The starting design is a 64-residue minibinder against a Xaa-Pro dipeptidyl-peptidase-like domain-containing protein from Gammaproteobacteria. Its fourth strand pairs with a target strand, and its helix rests alongside.

Target: MTFPFAKEQALLIPGPCGHLEVMIHAADDGGVFAARQAVAIICHPHPLHGGTMDNKVVTTLMRVYRDLGVHAVRFNFRGVGKSEGDFDNAIGEQEDLLAVVAWVNQQFPSAPLLLAGFSFGSSVAAQISYQVPKLQHLTLIAPPVERYPYARDGRFGCPVCVVQGDVDERVIAEGVYQWVGALQGMVELVRYPQAGHFFHGYLTALKVDLSMVIERQWVSIV

Starting design: GLRVKMEPSDDPEMRVSVREEPDGTLKASVRSPARHYVLSIDDSLRALERFLRSHGVRGVSASR

Here is the predicted structure of the unmutated complex.
Amino acid sequence: MTFPFAKEQALLIPGPCGHLEVMIHAADDGGVFAARQAVAIICHPHPLHGGTMDNKVVTTLMRVYRDLGVHAVRFNFRGVGKSEGDFDNAIGEQEDLLAVVAWVNQQFPSAPLLLAGFSFGSSVAAQISYQVPKLQHLTLIAPPVERYPYARDGRFGCPVCVVQGDVDERVIAEGVYQWVGALQGMVELVRYPQAGHFFHGYLTALKVDLSMVIERQWVSIV
Amino acid sequence: GLRVKMEPSDDPEMRVSVREEPDGTLKASVRSPARHYVLSIDDSLRALERFLRSHGVRGVSASR
């Protein structure tokens, strides 16, 4: 299938309370998963914590997917950037993600999907994961598991990568480790003993480690 | 029970652990001062081997 967008393209798409601002990135044709024709959707952190689709963890995730051969979609939740509406405490933001998923399914009807989120965005991605039947992989970075619900019945429907810094100033890292330890299914945790919530000084390591984990966990069933 | 063979590490600060939980879940970790990788997986020896190999553990062979 020919990719119908520019290599990088900004768009406004229909959302639940007006339009949503989206940036789509073409996969690298040389990536190990290029033949799978997959699309990843990336959820940004809370607006008060640098929360836009341009957050450096979000753009690092985009580069991971792009270089693996996966098309990458970043978007702004309601009330962020050019996206319409007002912040709705992770309730309406789930509807925003569902609208982006629906748009991706229209553009790429056969594409396997991957989801990722950082901090607040990881909670939206995790909660929506159960409603995405083509979902193949889930990445959760610095998940505030004591503040938002995550896995129902202790399991996700796909392999999961969790990343957490030990000295996170916003998320209680020990709570994340206890939560991950109780998860069922295929779960990998990457810990950075000296990283804080925003991964300053760790973005290169994050890109390398996520690439390796996703490549290993997303083993073709076909 | 679970048996895992592996070659000694060239890195003296690398620690590797592997165990099986009573419910059959496999747990593994590879730890160094800079990074700590932890796997939890439903009973798949091949996935366990791939995890260990990808994080620098050589000579990996897992069996029951």
């Amino acid at each position: 299938m020919t990719f119908p967008f520019a290599k990088e393209q900004a768009l406004l798409i229909p959302g639940p309370c007006g339009h949503l601002e989206v940036m789509i990135h073409a996969a690298d044709d040389g990536g190990v998963f290029a033949a799978r024709q997959a699309v990843a959707i990336i959820c940004h952190p809370h607006p008060l914590h640098g929360g836009t689709m341009d957050n450096k963890v979000v753009t690092t995730l985009m580069r991971v997917y792009r270089d693996l051969g996966v098309h990458a979609v970043r978007f702004n939740f309601r009330g962020v950037g050019k996206s319409e509406g007002d912040f709705d405490n992770a309730i309406g933001e789930q509807e925003d993600l569902l609208a982006v998923v629906a748009w991706v399914n229209q553009q790429f009807p056969s594409a396997p999907l991957l989801l990722a989120g950082f901090s607040f965005g990881s909670s939206v991605a995790a909660q929506i994961s159960y409603q995405v039947p083509k979902l193949q992989h889930l990445t959760l970075i610095a998940p505030p598991v004591e503040r938002y619900p995550y896995a129902r019945d202790g399991r996700f429907g796909c392999p999961v990568c969790v990343v957490q810094g030990d000295v996170d100033e916003r998320v209680i890292a020990e709570g994340v480790y206890q939560w991950v330890g109780a998860l069922q299914g295929m779960v990998e945790l990457v810990r950075y003993p000296q990283a804080g919530h925003f991964f300053h000084g760790y973005l290169t390591a994050l890109k390398v480690d996520l690439s390796m984990v996703i490549e290993r966990q997303w083993v073709s069933i076909v | 029970g679970l048996r895992v063979k592996m070659e000694p590490s060239d890195d003296p600060e690398m620690r590797v652990s592997v165990r099986e939980e009573p419910d059959g879940t496999l747990k593994a970790s590879v730890r160094s001062p800079a990074r700590h990788y932890v796997l939890s997986i439903d009973d798949s020896l091949r996935a366990l081997e791939r995890f260990l190999r990808s994080h620098g553990v050589r000579g990996v062979s897992a069996s029951r």

Residues numbered up to 64 here are the binder's, and all higher ones are the target's. Binder H36, V38 and S40 form backbone hydrogen bonds with target R191, L189 and V187, respectively. R35 and Y37 reach D209, while the helix meets E188 and R216. All structures and outcomes are computed, and none has been checked by experiment. Each candidate is compared with the reference, the best design so far.

What does H36E do on the pairing strand?

Result: It outperforms the starting design in silico. Glutamate keeps histidine's backbone hydrogen bond and packing with target R191 and adds a salt bridge, the likely source of the gain. E36 is carried forward.

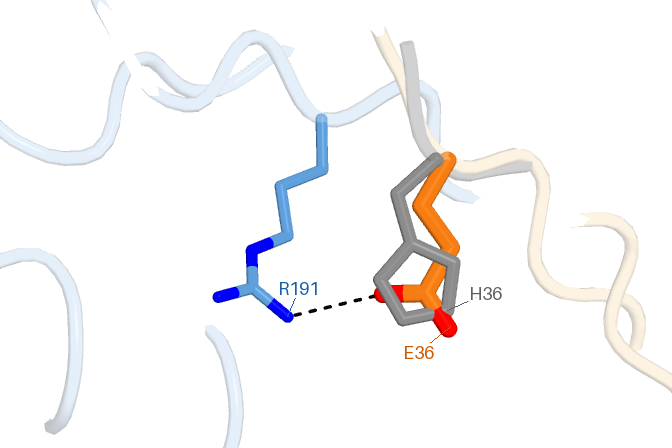
H36E beside target R191, with the old side chain gray, the new one orange and the target blue. Dashes in these pictures mark polar contacts in a single prediction; only those that persist from model to model count as bonds in the text.

What about another glutamate, L39E?

Result: This candidate is predicted to bind far worse. Leucine only grazes target V187, and the variant cannot be placed reliably, so contacts offer no explanation. L39 stays.

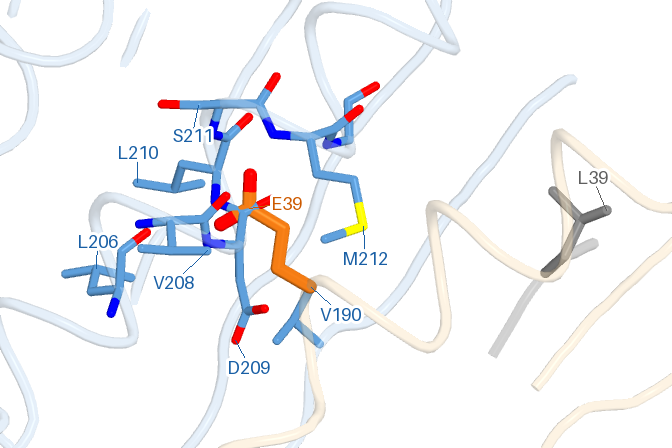
L39E laid onto the reference pose, with target V190, D209, M212 and V213.

How does R35Y fare?

Result: It is a poorer predicted binder. Tyrosine still lies against target Y192 but gives up arginine's salt bridge and packing with D209, suggesting that positive charge matters here. Binder H55 also loses its hydrogen bond to E188. R35 stays.

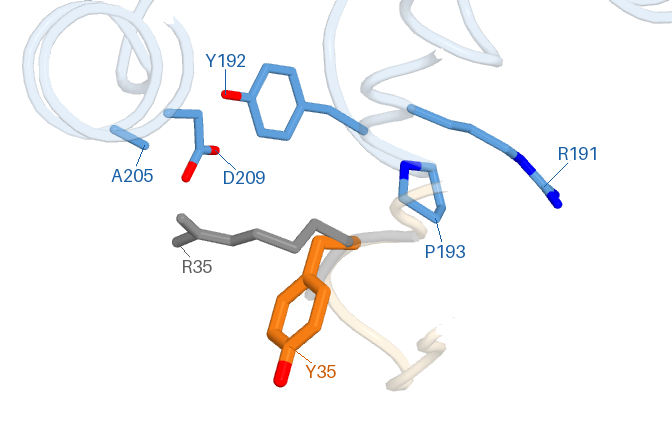
R35Y near target Y192 and D209.

What happens with L39M?

Result: The substitution is expected to reduce affinity and is dropped. Methionine merely brushes target V187 and E188, so the interface reveals little. Branched leucine may better support the binder's own fold.

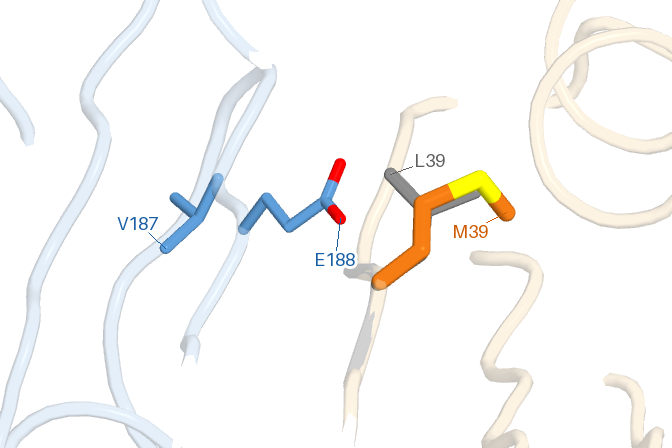
L39M near target V187 and E188.

Does moving a branch point, I41L, matter?

Result: Predicted binding is about the same. Both isomers rest against target M186, which seems to accept either shape. I41 is retained.

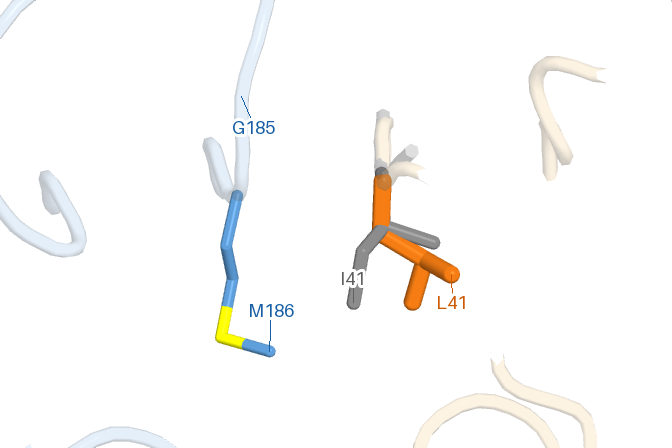
I41L beside target G185 and M186.

What does the larger side chain of V38F do?

Result: It ties with the reference in silico. Phenylalanine preserves the backbone bond and packing with target L189 and also reaches V180. Other contacts shift, including loss of the H55 bond to E188, so gains and losses may cancel. V38 remains.

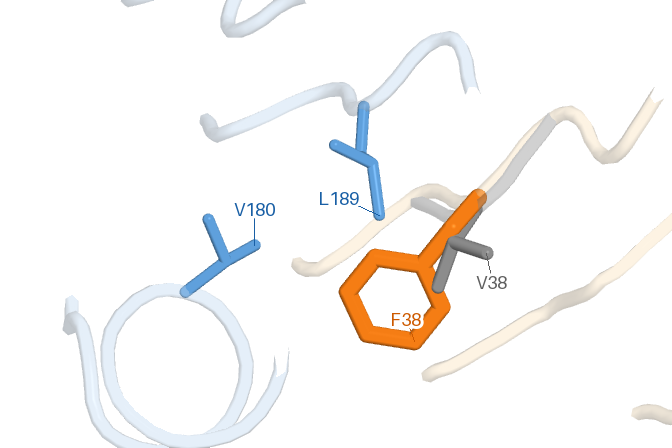
V38F with target V180 and L189.

And D23H, in a binder loop?

Result: Expected affinity hardly moves. Aspartate only skims target Q184 and histidine finds no lasting partner, consistent with a peripheral position. D23 stays.

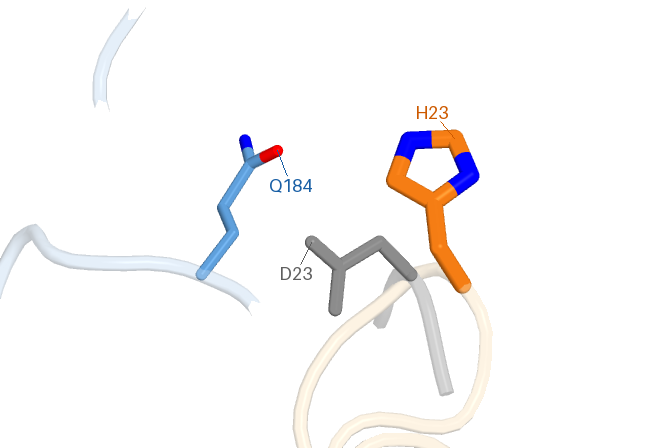
D23H near target Q184.

What if Y37R puts a positive charge on the pairing strand?

Result: It underperforms the reference in silico by a wide margin and is set aside. Arginine forms a salt bridge with target D209, but tyrosine's packing against V190 and D209 disappears. The charge pair apparently cannot replace a ring covering this surface.

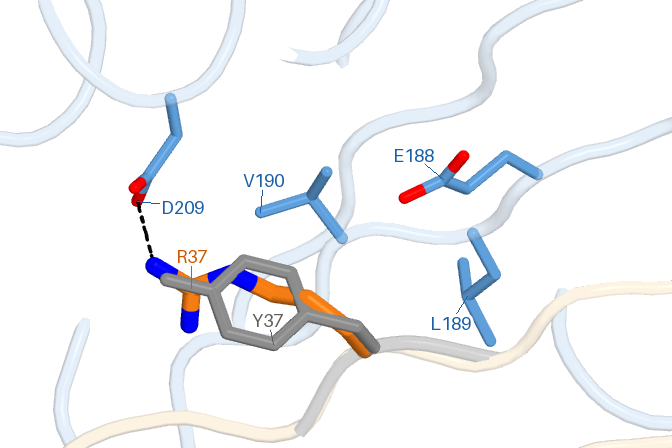
Y37R with target V190 and D209.

What if Y37F removes just the hydroxyl?

Result: This candidate is predicted to bind better and becomes the reference. The hydrogen bond to target D209 goes, but the ring still lies against V190 and D209 and now meets M212 and V213. Binder H55 also gains contact with M212. Broader nonpolar packing plausibly accounts for the gain in this setting.

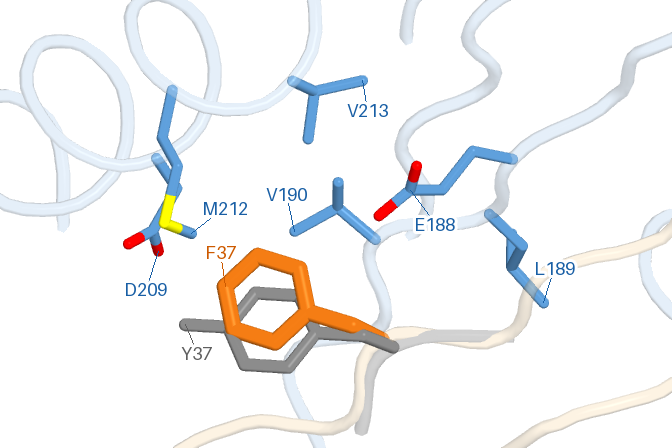
Y37F among target V190, D209, M212 and V213.

How does the strand respond to S40L?

Result: Affinity is expected to fall. Leucine keeps the backbone bond to target V187 and adds packing against V180 and G181, but binder K27 loses its hydrogen bond to the G181 backbone. The added bulk may displace that lysine, so a new contact can cost a neighbor its own. S40 stays.

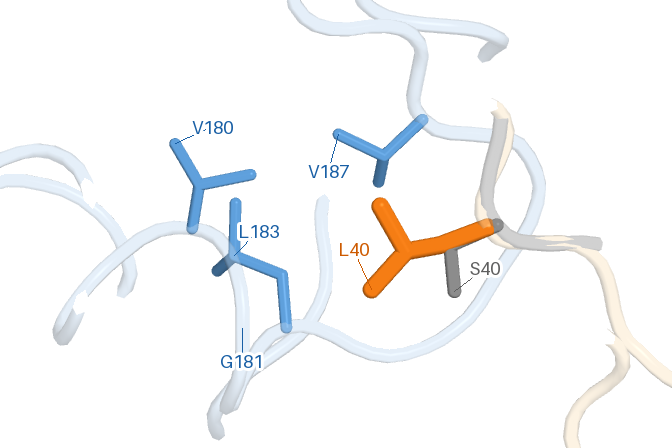
S40L with target V180, G181 and V187.

What does H55S do in the helix?

Result: It gives a better predicted binder, and S55 is carried forward. Histidine leans on target M212 in the reference, whereas serine hydrogen-bonds to R216. Elsewhere, L39 gains packing with E188, S54 loses packing with R216, and R50 loses a hydrogen bond to S220. A small polar group may suit the space beside R216, though these shifts blur the cause.

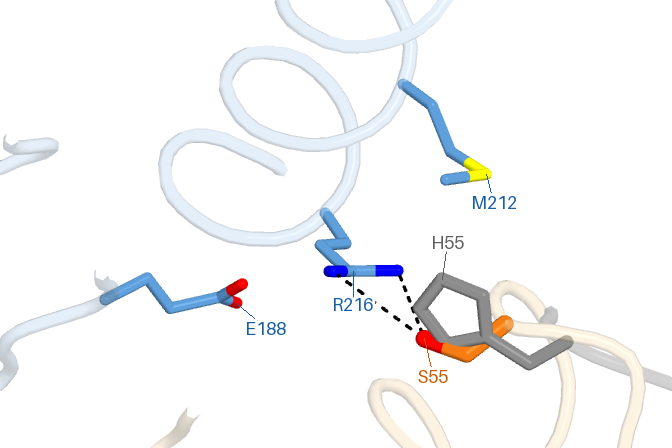
H55S with target E188, M212 and R216.

What about adding a hydroxyl nearby, F51Y?

Result: The candidate is predicted to bind worse. The ring still contacts target E188 and R216, and a backbone hydrogen bond to R216 appears, so the contacts do not explain the decline. Perhaps the hydroxyl is costly to bury. F51 remains.

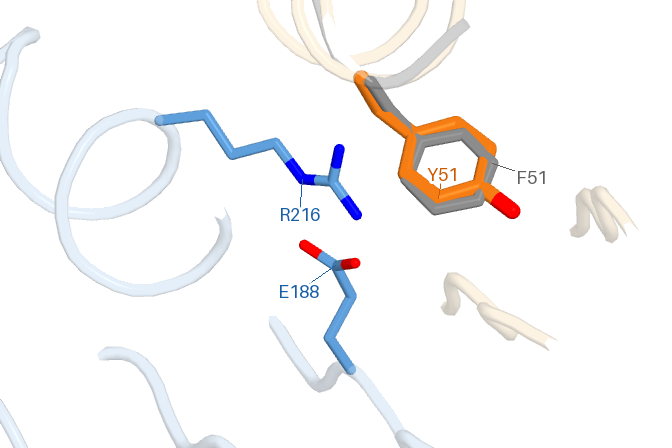
F51Y beside target E188 and R216.

With S55 in place, what does the reversal F37Y do?

Result: It performs about as well as the reference in silico. Tyrosine regains the hydrogen bond to target D209 and keeps contact with V190 and M212, but not V213. Phenylalanine's earlier advantage thus seems to depend on its surroundings. F37 is retained.

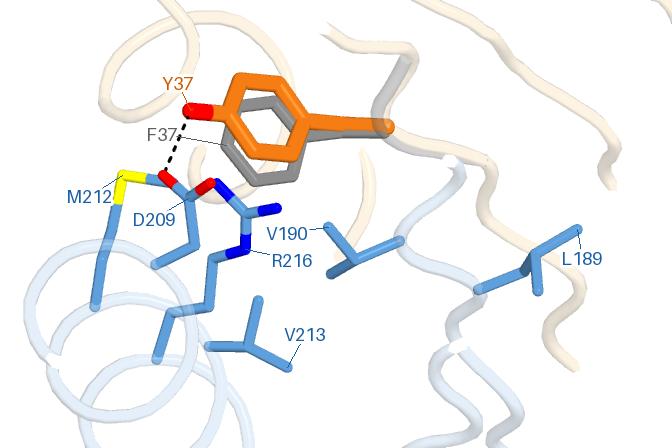
F37Y among target V190, D209, M212 and V213.

What follows from E36F?

Result: It is expected to reduce affinity sharply. No dependable pose emerges, so the new contacts are unknown. Phenylalanine cannot form glutamate's salt bridge with target R191, but histidine docks without one, so the bulky nonpolar ring may carry its own penalty. E36 stays.

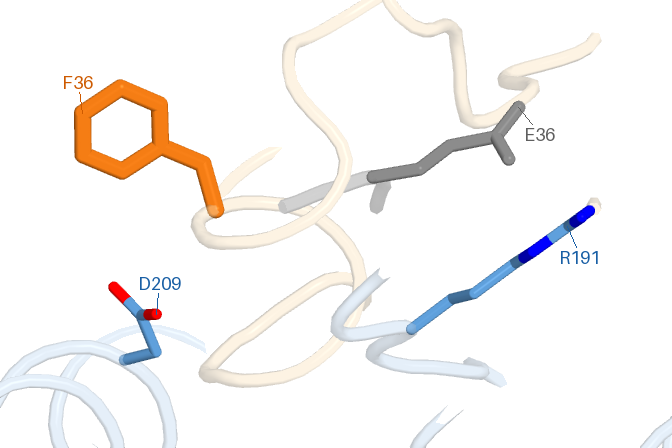
E36F laid onto the reference pose, with target R191 and D209.

Does enlarging a helix residue, A47F, change anything?

Result: Predicted binding stays roughly level. Alanine scarcely reaches target M186, while phenylalanine contacts M186, R216, Q217 and S220. Why the wider footprint brings no benefit is unclear, and A47 remains.

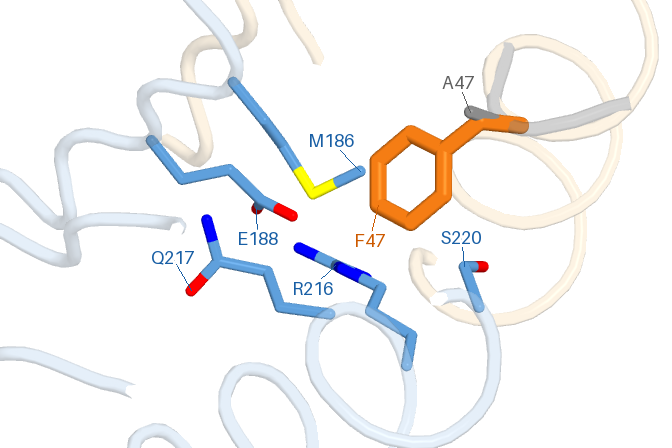
A47F with target M186, R216, Q217 and S220.

What does trimming a carbon, I41V, do?

Result: The candidate about matches the reference in silico. Valine maintains the contact with target M186, as leucine does, suggesting that a branched nonpolar group suffices. I41 stays.

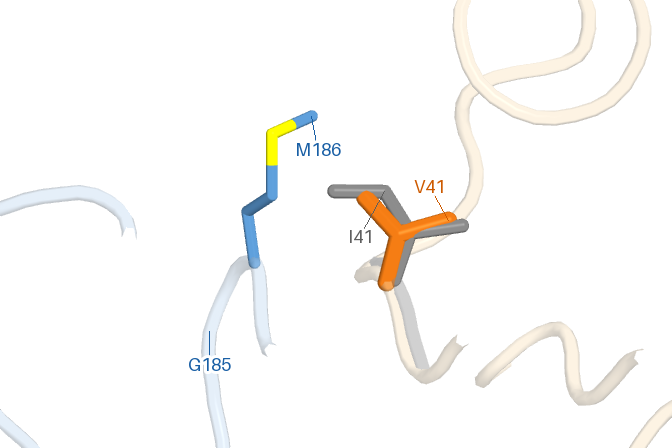
I41V beside target G185 and M186.

How does R35K compare?

Result: Expected affinity is essentially unchanged. Lysine preserves the packing with target Y192 and the salt bridge to D209. Set beside R35Y, this suggests that charge matters more than arginine's particular shape. R35 is kept.

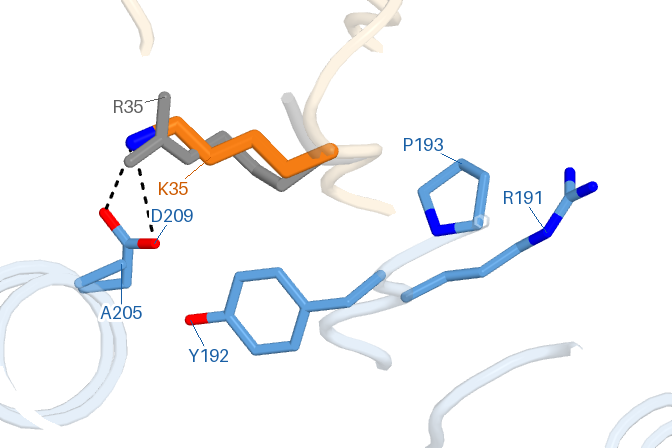
R35K near target Y192 and D209.

The best design overall carries H36E, Y37F and H55S, and is predicted to bind far better than the start, with a confidently modelled interface.

Final design: GLRVKMEPSDDPEMRVSVREEPDGTLKASVRSPAREFVLSIDDSLRALERFLRSSGVRGVSASR

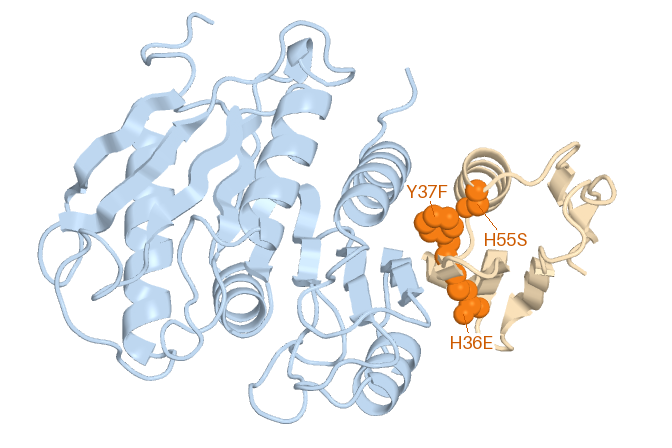
The final complex, with the target pale blue, the binder pale orange and the side chains from H36E, Y37F and H55S as orange spheres.

So what does this target want from a binder? The predictions favor a strand whose backbone pairs with target V187, L189 and R191, with a positive side chain at binder position 35 for D209 and a negative one at 36 for R191. They favor an aromatic ring at 37 over V190 and M212, leucine at 39, a small serine at 40, and a branched nonpolar residue at 41 against M186. On the helix, they prefer phenylalanine at 51 and serine at 55 around R216.

They disfavor aromatic replacements for the charges at 35 and 36, arginine at 37, glutamate or methionine at 39, leucine's bulk at 40 and a ring hydroxyl at 51. Larger side chains at 38 and 47 touch more of the target without improving predicted affinity.